The target is a DUF5666 domain-containing protein from an Acidobacteriota bacterium.

Target sequence: MSRSKMFSQVLRAASLAALLTSAYAQDAVHAVEGAVTQLDKKAKTIAVKTTDGTEDVFHYGEHTSVRDSRAAAQAAKMGVVDTYFAGKEGSQVVVRYMGKGADKTATLLEDFGKDTLKVGRGTVTHVDKESRTVAIKMDNGAEATYKLGAEGVVETGHGVVRANRYVVKEGDKVVVHYTEDEGGKLVRLFKKL

Starting minibinder sequence: MKKRKLSKKDKKLAKELLEFLGVPKKYHEDFREMAESDDFPDNHAGLGDVVVDFIYELNIKAQ

All structures and all gains or losses in binding described here were computed, and none was checked by experiment.

The first mutant combined D49K and N59V in binder helix 3. Neither Asp49 nor Asn59 had assignable contacts, because the starting design could not be placed reliably on the target. Computed binding went down, and the start was kept. The mutant's placement was also uncertain, so no contact explained the cost of reversing one charge and removing an amide.

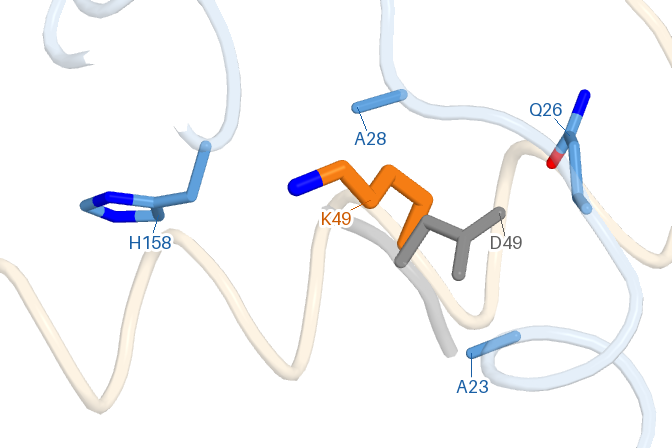
D49K near target Gln26 and His158, with the old binder overlaid on the new pose, the old side chain gray, the new one orange and target residues blue. Throughout, dashed lines are the polar contacts of just the one model drawn; a bond that most other predictions lack is treated as absent in the text.

K26L in helix 2, D49E in helix 3 and Q63F at the C-terminus replaced polar residues with no known partners. This mutant ranked worse than the start and had no dependable pose. Keeping the negative charge at position 49 was not enough to offset whatever the combination cost.

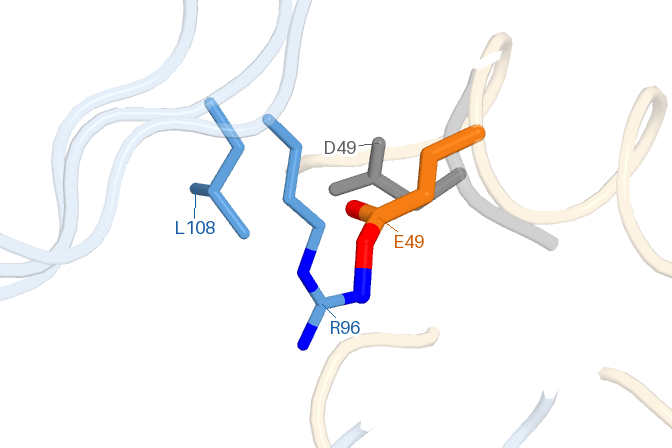
D49E near target Arg96 and Leu108, with the old binder overlaid on the new pose.

The next mutant paired P24F, in the loop after helix 1, with D49T, again at sites whose contacts were unknown. It came out behind in the prediction, still without a clear binding mode. Losing proline may have loosened the loop, but that effect was not isolated.

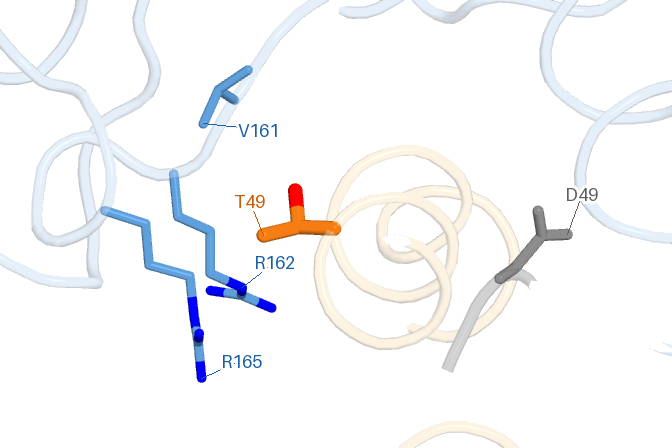
D49T near target Val161, Arg162 and Arg165, with the old binder overlaid on the new pose.

A45Y and D49Q enlarged an alanine and neutralized an aspartate in helix 3, neither with an established partner. The pair was predicted to destabilize the complex. No trustworthy interface emerged to show whether added bulk or lost charge mattered.

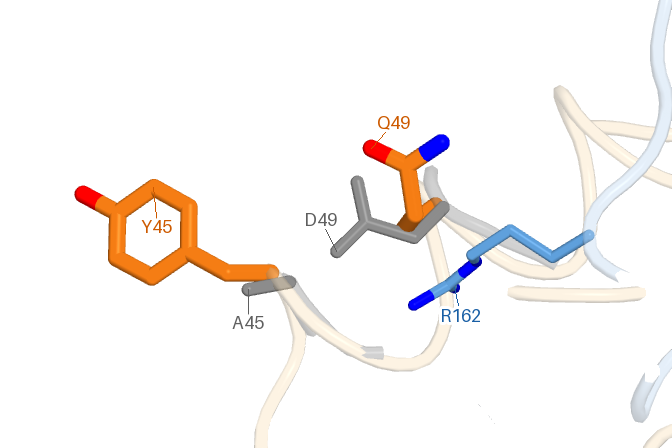
A45Y and D49Q near target Arg162, with the old binder overlaid on the new pose.

E16T and L21N in helix 1 came with P24L in the following loop, a region with no defined contacts. Computed binding fell relative to the start, and the pose stayed unresolved. Threonine and asparagine favor helices less than the residues they replaced, so helix 1 may have suffered.

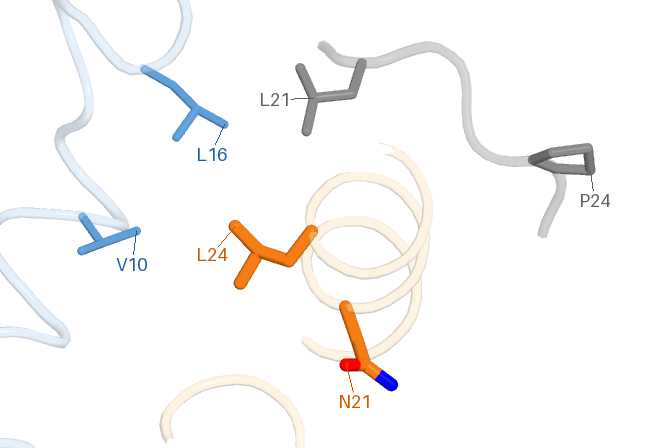
L21N and P24L near target Val10 and Leu16, with the old binder overlaid on the new pose.

D53N and K61F each removed a charge from helix 3, where the partners of Asp53 and Lys61 were unknown. The mutant ranked worse. Its position on the target was too uncertain to suggest why.

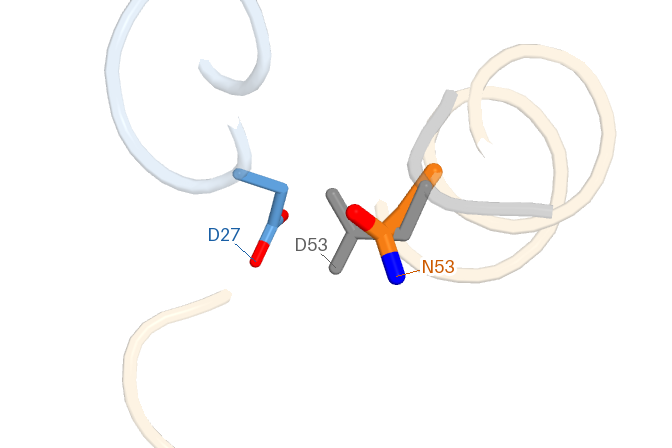
D53N near target Asp27, with the old binder overlaid on the new pose.

E16D, Y27F and Y56I changed helices 1, 2 and 3 respectively, at residues lacking assigned contacts. The prediction put this mutant behind the start and gave it no firm placement. The shorter acid, the missing hydroxyl or the lost aromatic ring could each have contributed.

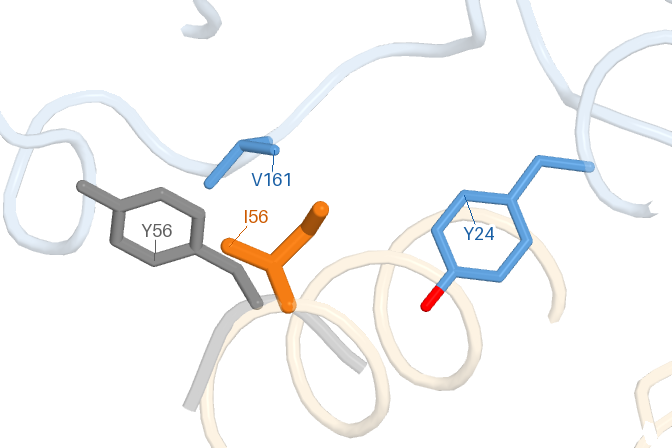
Y56I near target Tyr24 and Val161, with the old binder overlaid on the new pose.

H44Y, A45W and L58W put large aromatics into helix 3, replacing residues with no known role in binding. Computed binding dropped. The added surface produced no convincing interface, suggesting that aromatic bulk alone was insufficient.

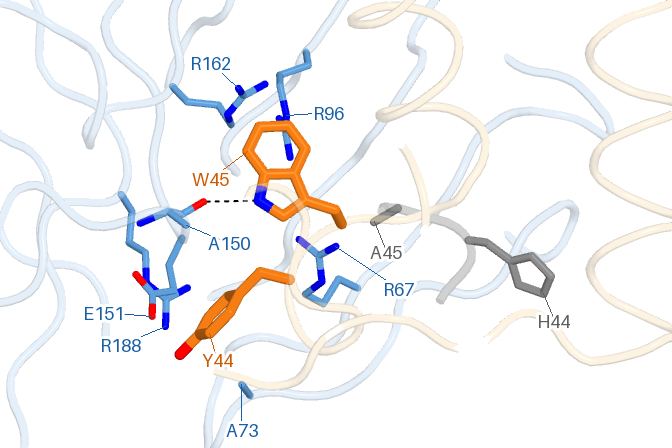
H44Y and A45W near target Arg67, Arg96 and Arg162, with the old binder overlaid on the new pose.

E16D in helix 1 returned alongside D49F in helix 3, with the contacts of both original acids still undefined. This pair ranked worse than the start. Aspartate may have weakened helix 1, but no reliable pose was available to explain either mutation.

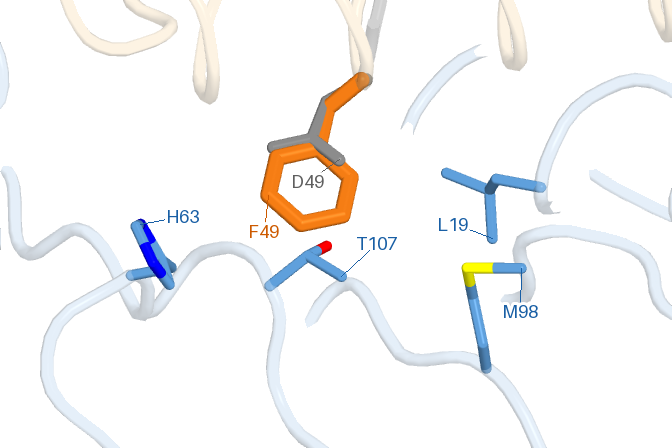
D49F near target His63, Met98 and Thr107, with the old binder overlaid on the new pose.

F20P in helix 1 was combined with D49N and K61A in helix 3, all at sites without established contacts. The set was predicted to destabilize the complex, leaving the start as the best design so far. Placement remained doubtful, and proline, lacking a backbone NH, may have disrupted its helix. Every replacement of Asp49 had ranked worse, hinting that both its charge and its length mattered, although it was never changed alone.

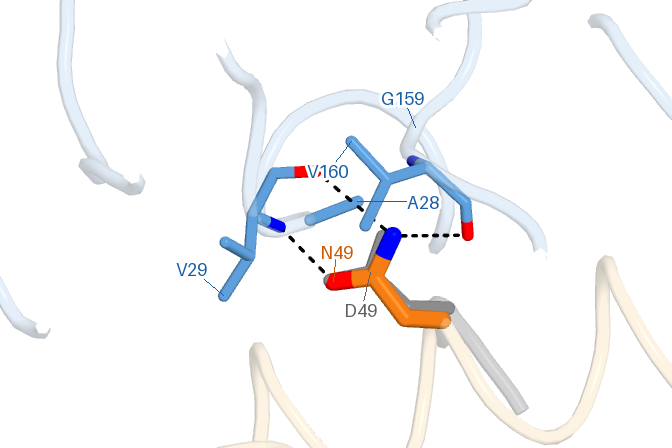
D49N near target Val29 and Val160, with the old binder overlaid on the new pose.

L21M in helix 1 and V52F in helix 3 exchanged hydrophobic residues whose partners were unknown. Computed binding went up, and this mutant became the best design so far. It had a well-defined pose, with binder Met21 against target Met98 and Thr107, and binder Phe52 against target Val29, Arg96 and Val160. The ring probably filled space that valine could not reach, while flexible methionine may have adapted to the target's strand surface. Their contributions were not separated.

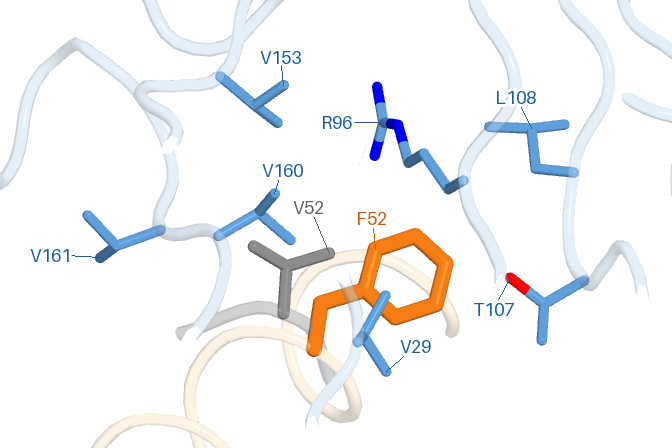
V52F among target Val29, Arg96, Thr107, Leu108 and Val160.

On that background, L13A shortened a helix 1 leucine that rested on target Met78, and I55V trimmed a helix 3 isoleucine that met target Val29. The mutant ranked far worse and was dropped. It no longer had a reliable pose, plausibly because the smaller side chains left gaps in the hydrophobic packing.

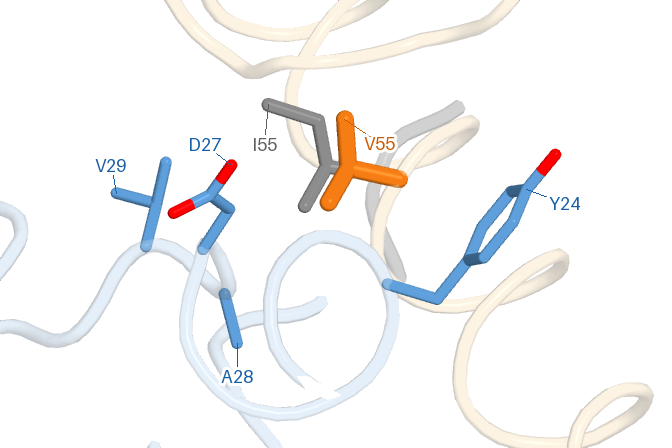
I55V near target Tyr24, Asp27, Ala28 and Val29.

P24F and D38W in the loops were then tried with D53W in helix 3. Binder Pro24 had touched target Tyr24, and both aspartates had formed salt bridges with target Arg162 and Arg165. Binder Asp53 had also lain against Arg162 and hydrogen-bonded to its backbone. Computed binding fell sharply, and the defined pose was lost. Tryptophan cannot supply a countercharge to arginine, a likely cause, though the proline change may have contributed.

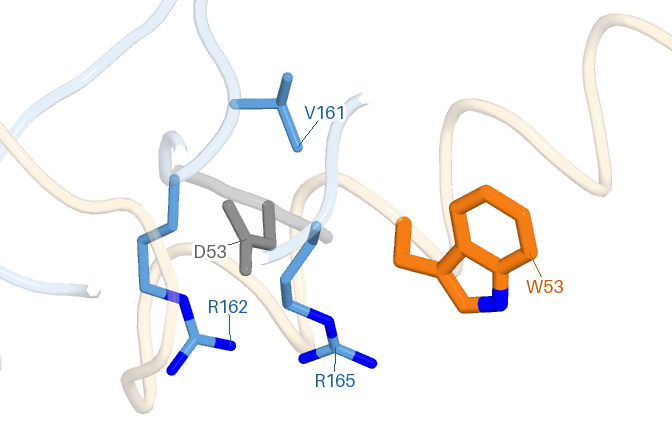
D53W near target Val161, Arg162 and Arg165, with the mutant overlaid on the earlier pose.

M21I, D38V and F52Q altered the methionine beside target Met98 and Thr107, the acid paired with target Arg162 and Arg165, and the ring against target Val29, Arg96 and Val160. In the prediction, this mutant came out behind the best design so far and could not be placed with confidence. Valine removed a charge, glutamine probably suited the largely nonpolar patch poorly, and branched isoleucine may have fitted less well than methionine.

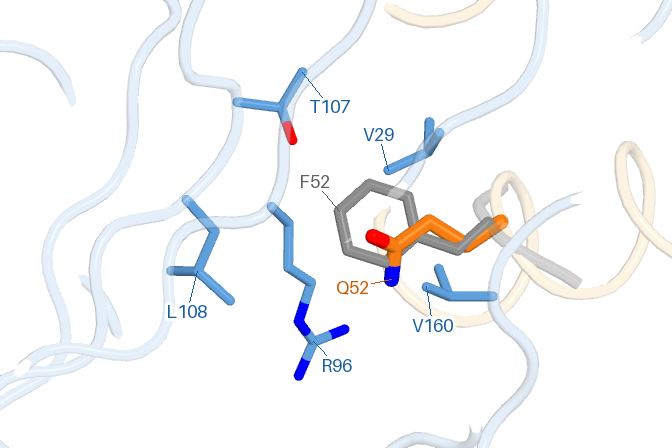
F52Q among target Val29, Arg96, Thr107, Leu108 and Val160.

Y27W in helix 2 accompanied N59F in helix 3. Binder Tyr27 had leaned on target Tyr24, while binder Asn59 had only grazed target Ala25, Ala28 and His158. The pair was predicted to destabilize the complex greatly and was not kept. No clear pose remained. The larger rings may have crowded this edge of the interface, but the earlier contacts did not explain so large a loss.

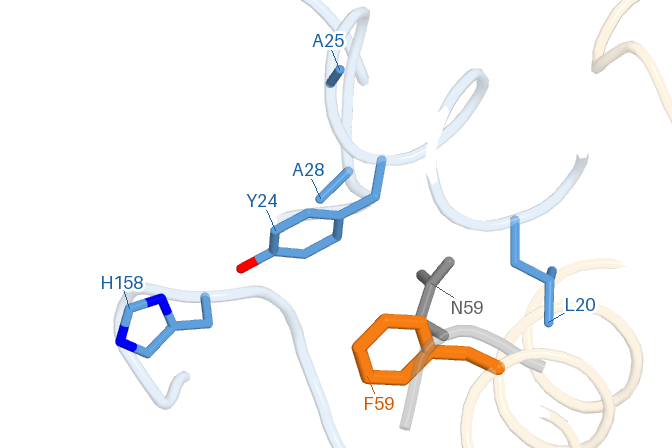
N59F near target Tyr24, Ala25, Ala28 and His158.

The loop mutations V23I and P41E, with H44P at the start of helix 3, were added to the design carrying L21M and V52F. None of the old residues had touched the target consistently. The mutant ranked far better and became the best design so far. Binder Glu41 formed a salt bridge with target Arg67, Pro44 settled against target Met78, and Ile23 brushed target Gln26.

The pose also shifted. Binder Asp39 gained a salt bridge to target Arg165, Asn43 met target Ala76, and the Ala45 backbone hydrogen-bonded to target Arg67, while Phe20 left target Thr107. The extra acid probably complemented the arginine-rich surface, and proline, well tolerated at a helix's beginning, may have organized the neighboring backbone. No single mutation could be credited.

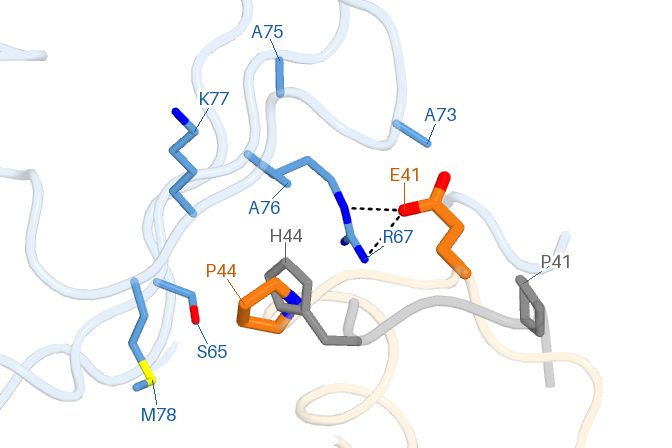
H44P and P41E near target Arg67, Ala73, Ala76 and Met78.

From this design, L13R replaced the helix 1 leucine lying on target Met78, and I23Q replaced the loop isoleucine in light contact with target Gln26. Computed binding went down steeply, and the placement became uncertain. Since mutants with alanine and arginine at position 13 both fared badly, Met78 may favor a sizable nonpolar partner, though each carried another mutation.

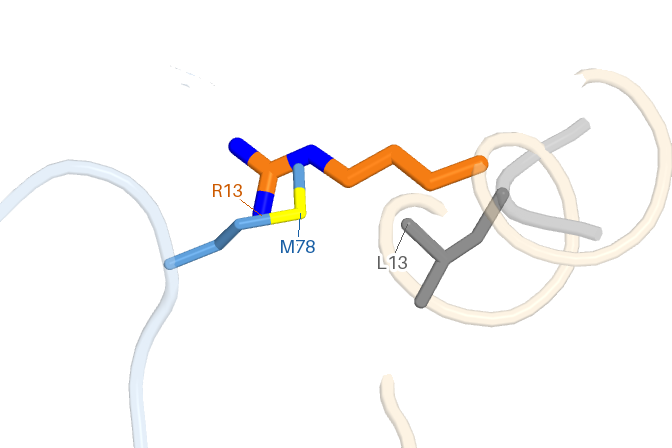
L13R near target Met78, with the mutant overlaid on the earlier pose.

P24V and F40L in the loops were combined with P44G in helix 3. Binder Pro24 and Phe40 had made glancing contact with target Gln26 and Arg162 respectively, and Pro44 had sat against target Met78. The mutant came out far behind in the prediction and lacked a dependable pose. Removing the prolines probably made the backbone more flexible, and glycine left no side chain for Met78.

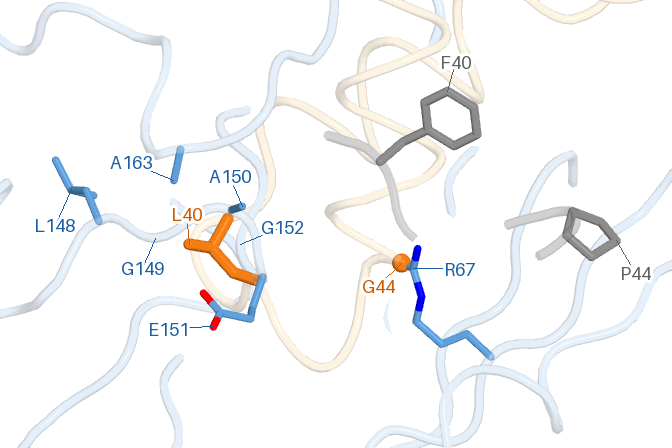
P44G and F40L near target Arg67, Glu151 and Ala163, with the mutant overlaid on the earlier pose.

The best design overall carried L21M, V23I, P41E, H44P and V52F. It ranked far better than the start and had a confidently predicted interface.

Final sequence: MKKRKLSKKDKKLAKELLEFMGIPKKYHEDFREMAESDDFEDNPAGLGDVVFDFIYELNIKAQ

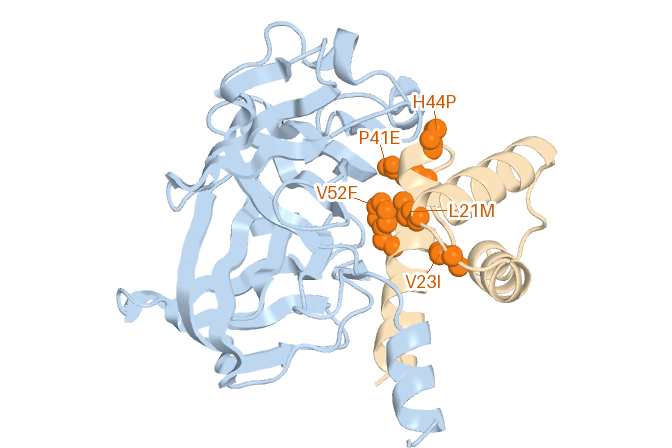
The final complex, with the target pale blue, the binder pale orange and side chains that differ from the start as orange spheres.

The predictions favored a binder that met the target's arginines with acids. In the final model, binder Asp38 paired with target Arg162 and Arg165, Asp39 with Arg165, Glu41 with Arg67, Asp49 with Arg67 and Arg96, and Asp53 with Arg162.

They also favored well-fitted nonpolar side chains: an aromatic at binder position 52 against target Val29, Arg96, Thr107, Leu108 and Val160, methionine at 21 against target Met98 and Thr107, and leucine at 13 with proline at 44 against target Met78. Binder Phe20 covered target His63, Ile55 met target Gln26 and Val29, and Tyr56 lay on target Thr156, Gly159 and Val161. Neutral amides supplied hydrogen bonds, from binder Asn43 and Asn59 to the backbones of target Ala73 and Gln26 respectively, and from binder Gln63 to target His158.

The changes to avoid, all inferred from combined mutations, were replacing the aspartates at binder positions 38, 49 and 53, putting smaller or polar residues at 13, 21, 52 and 55, removing the prolines at 24 and 44, and adding larger rings at 27, 45 and 59.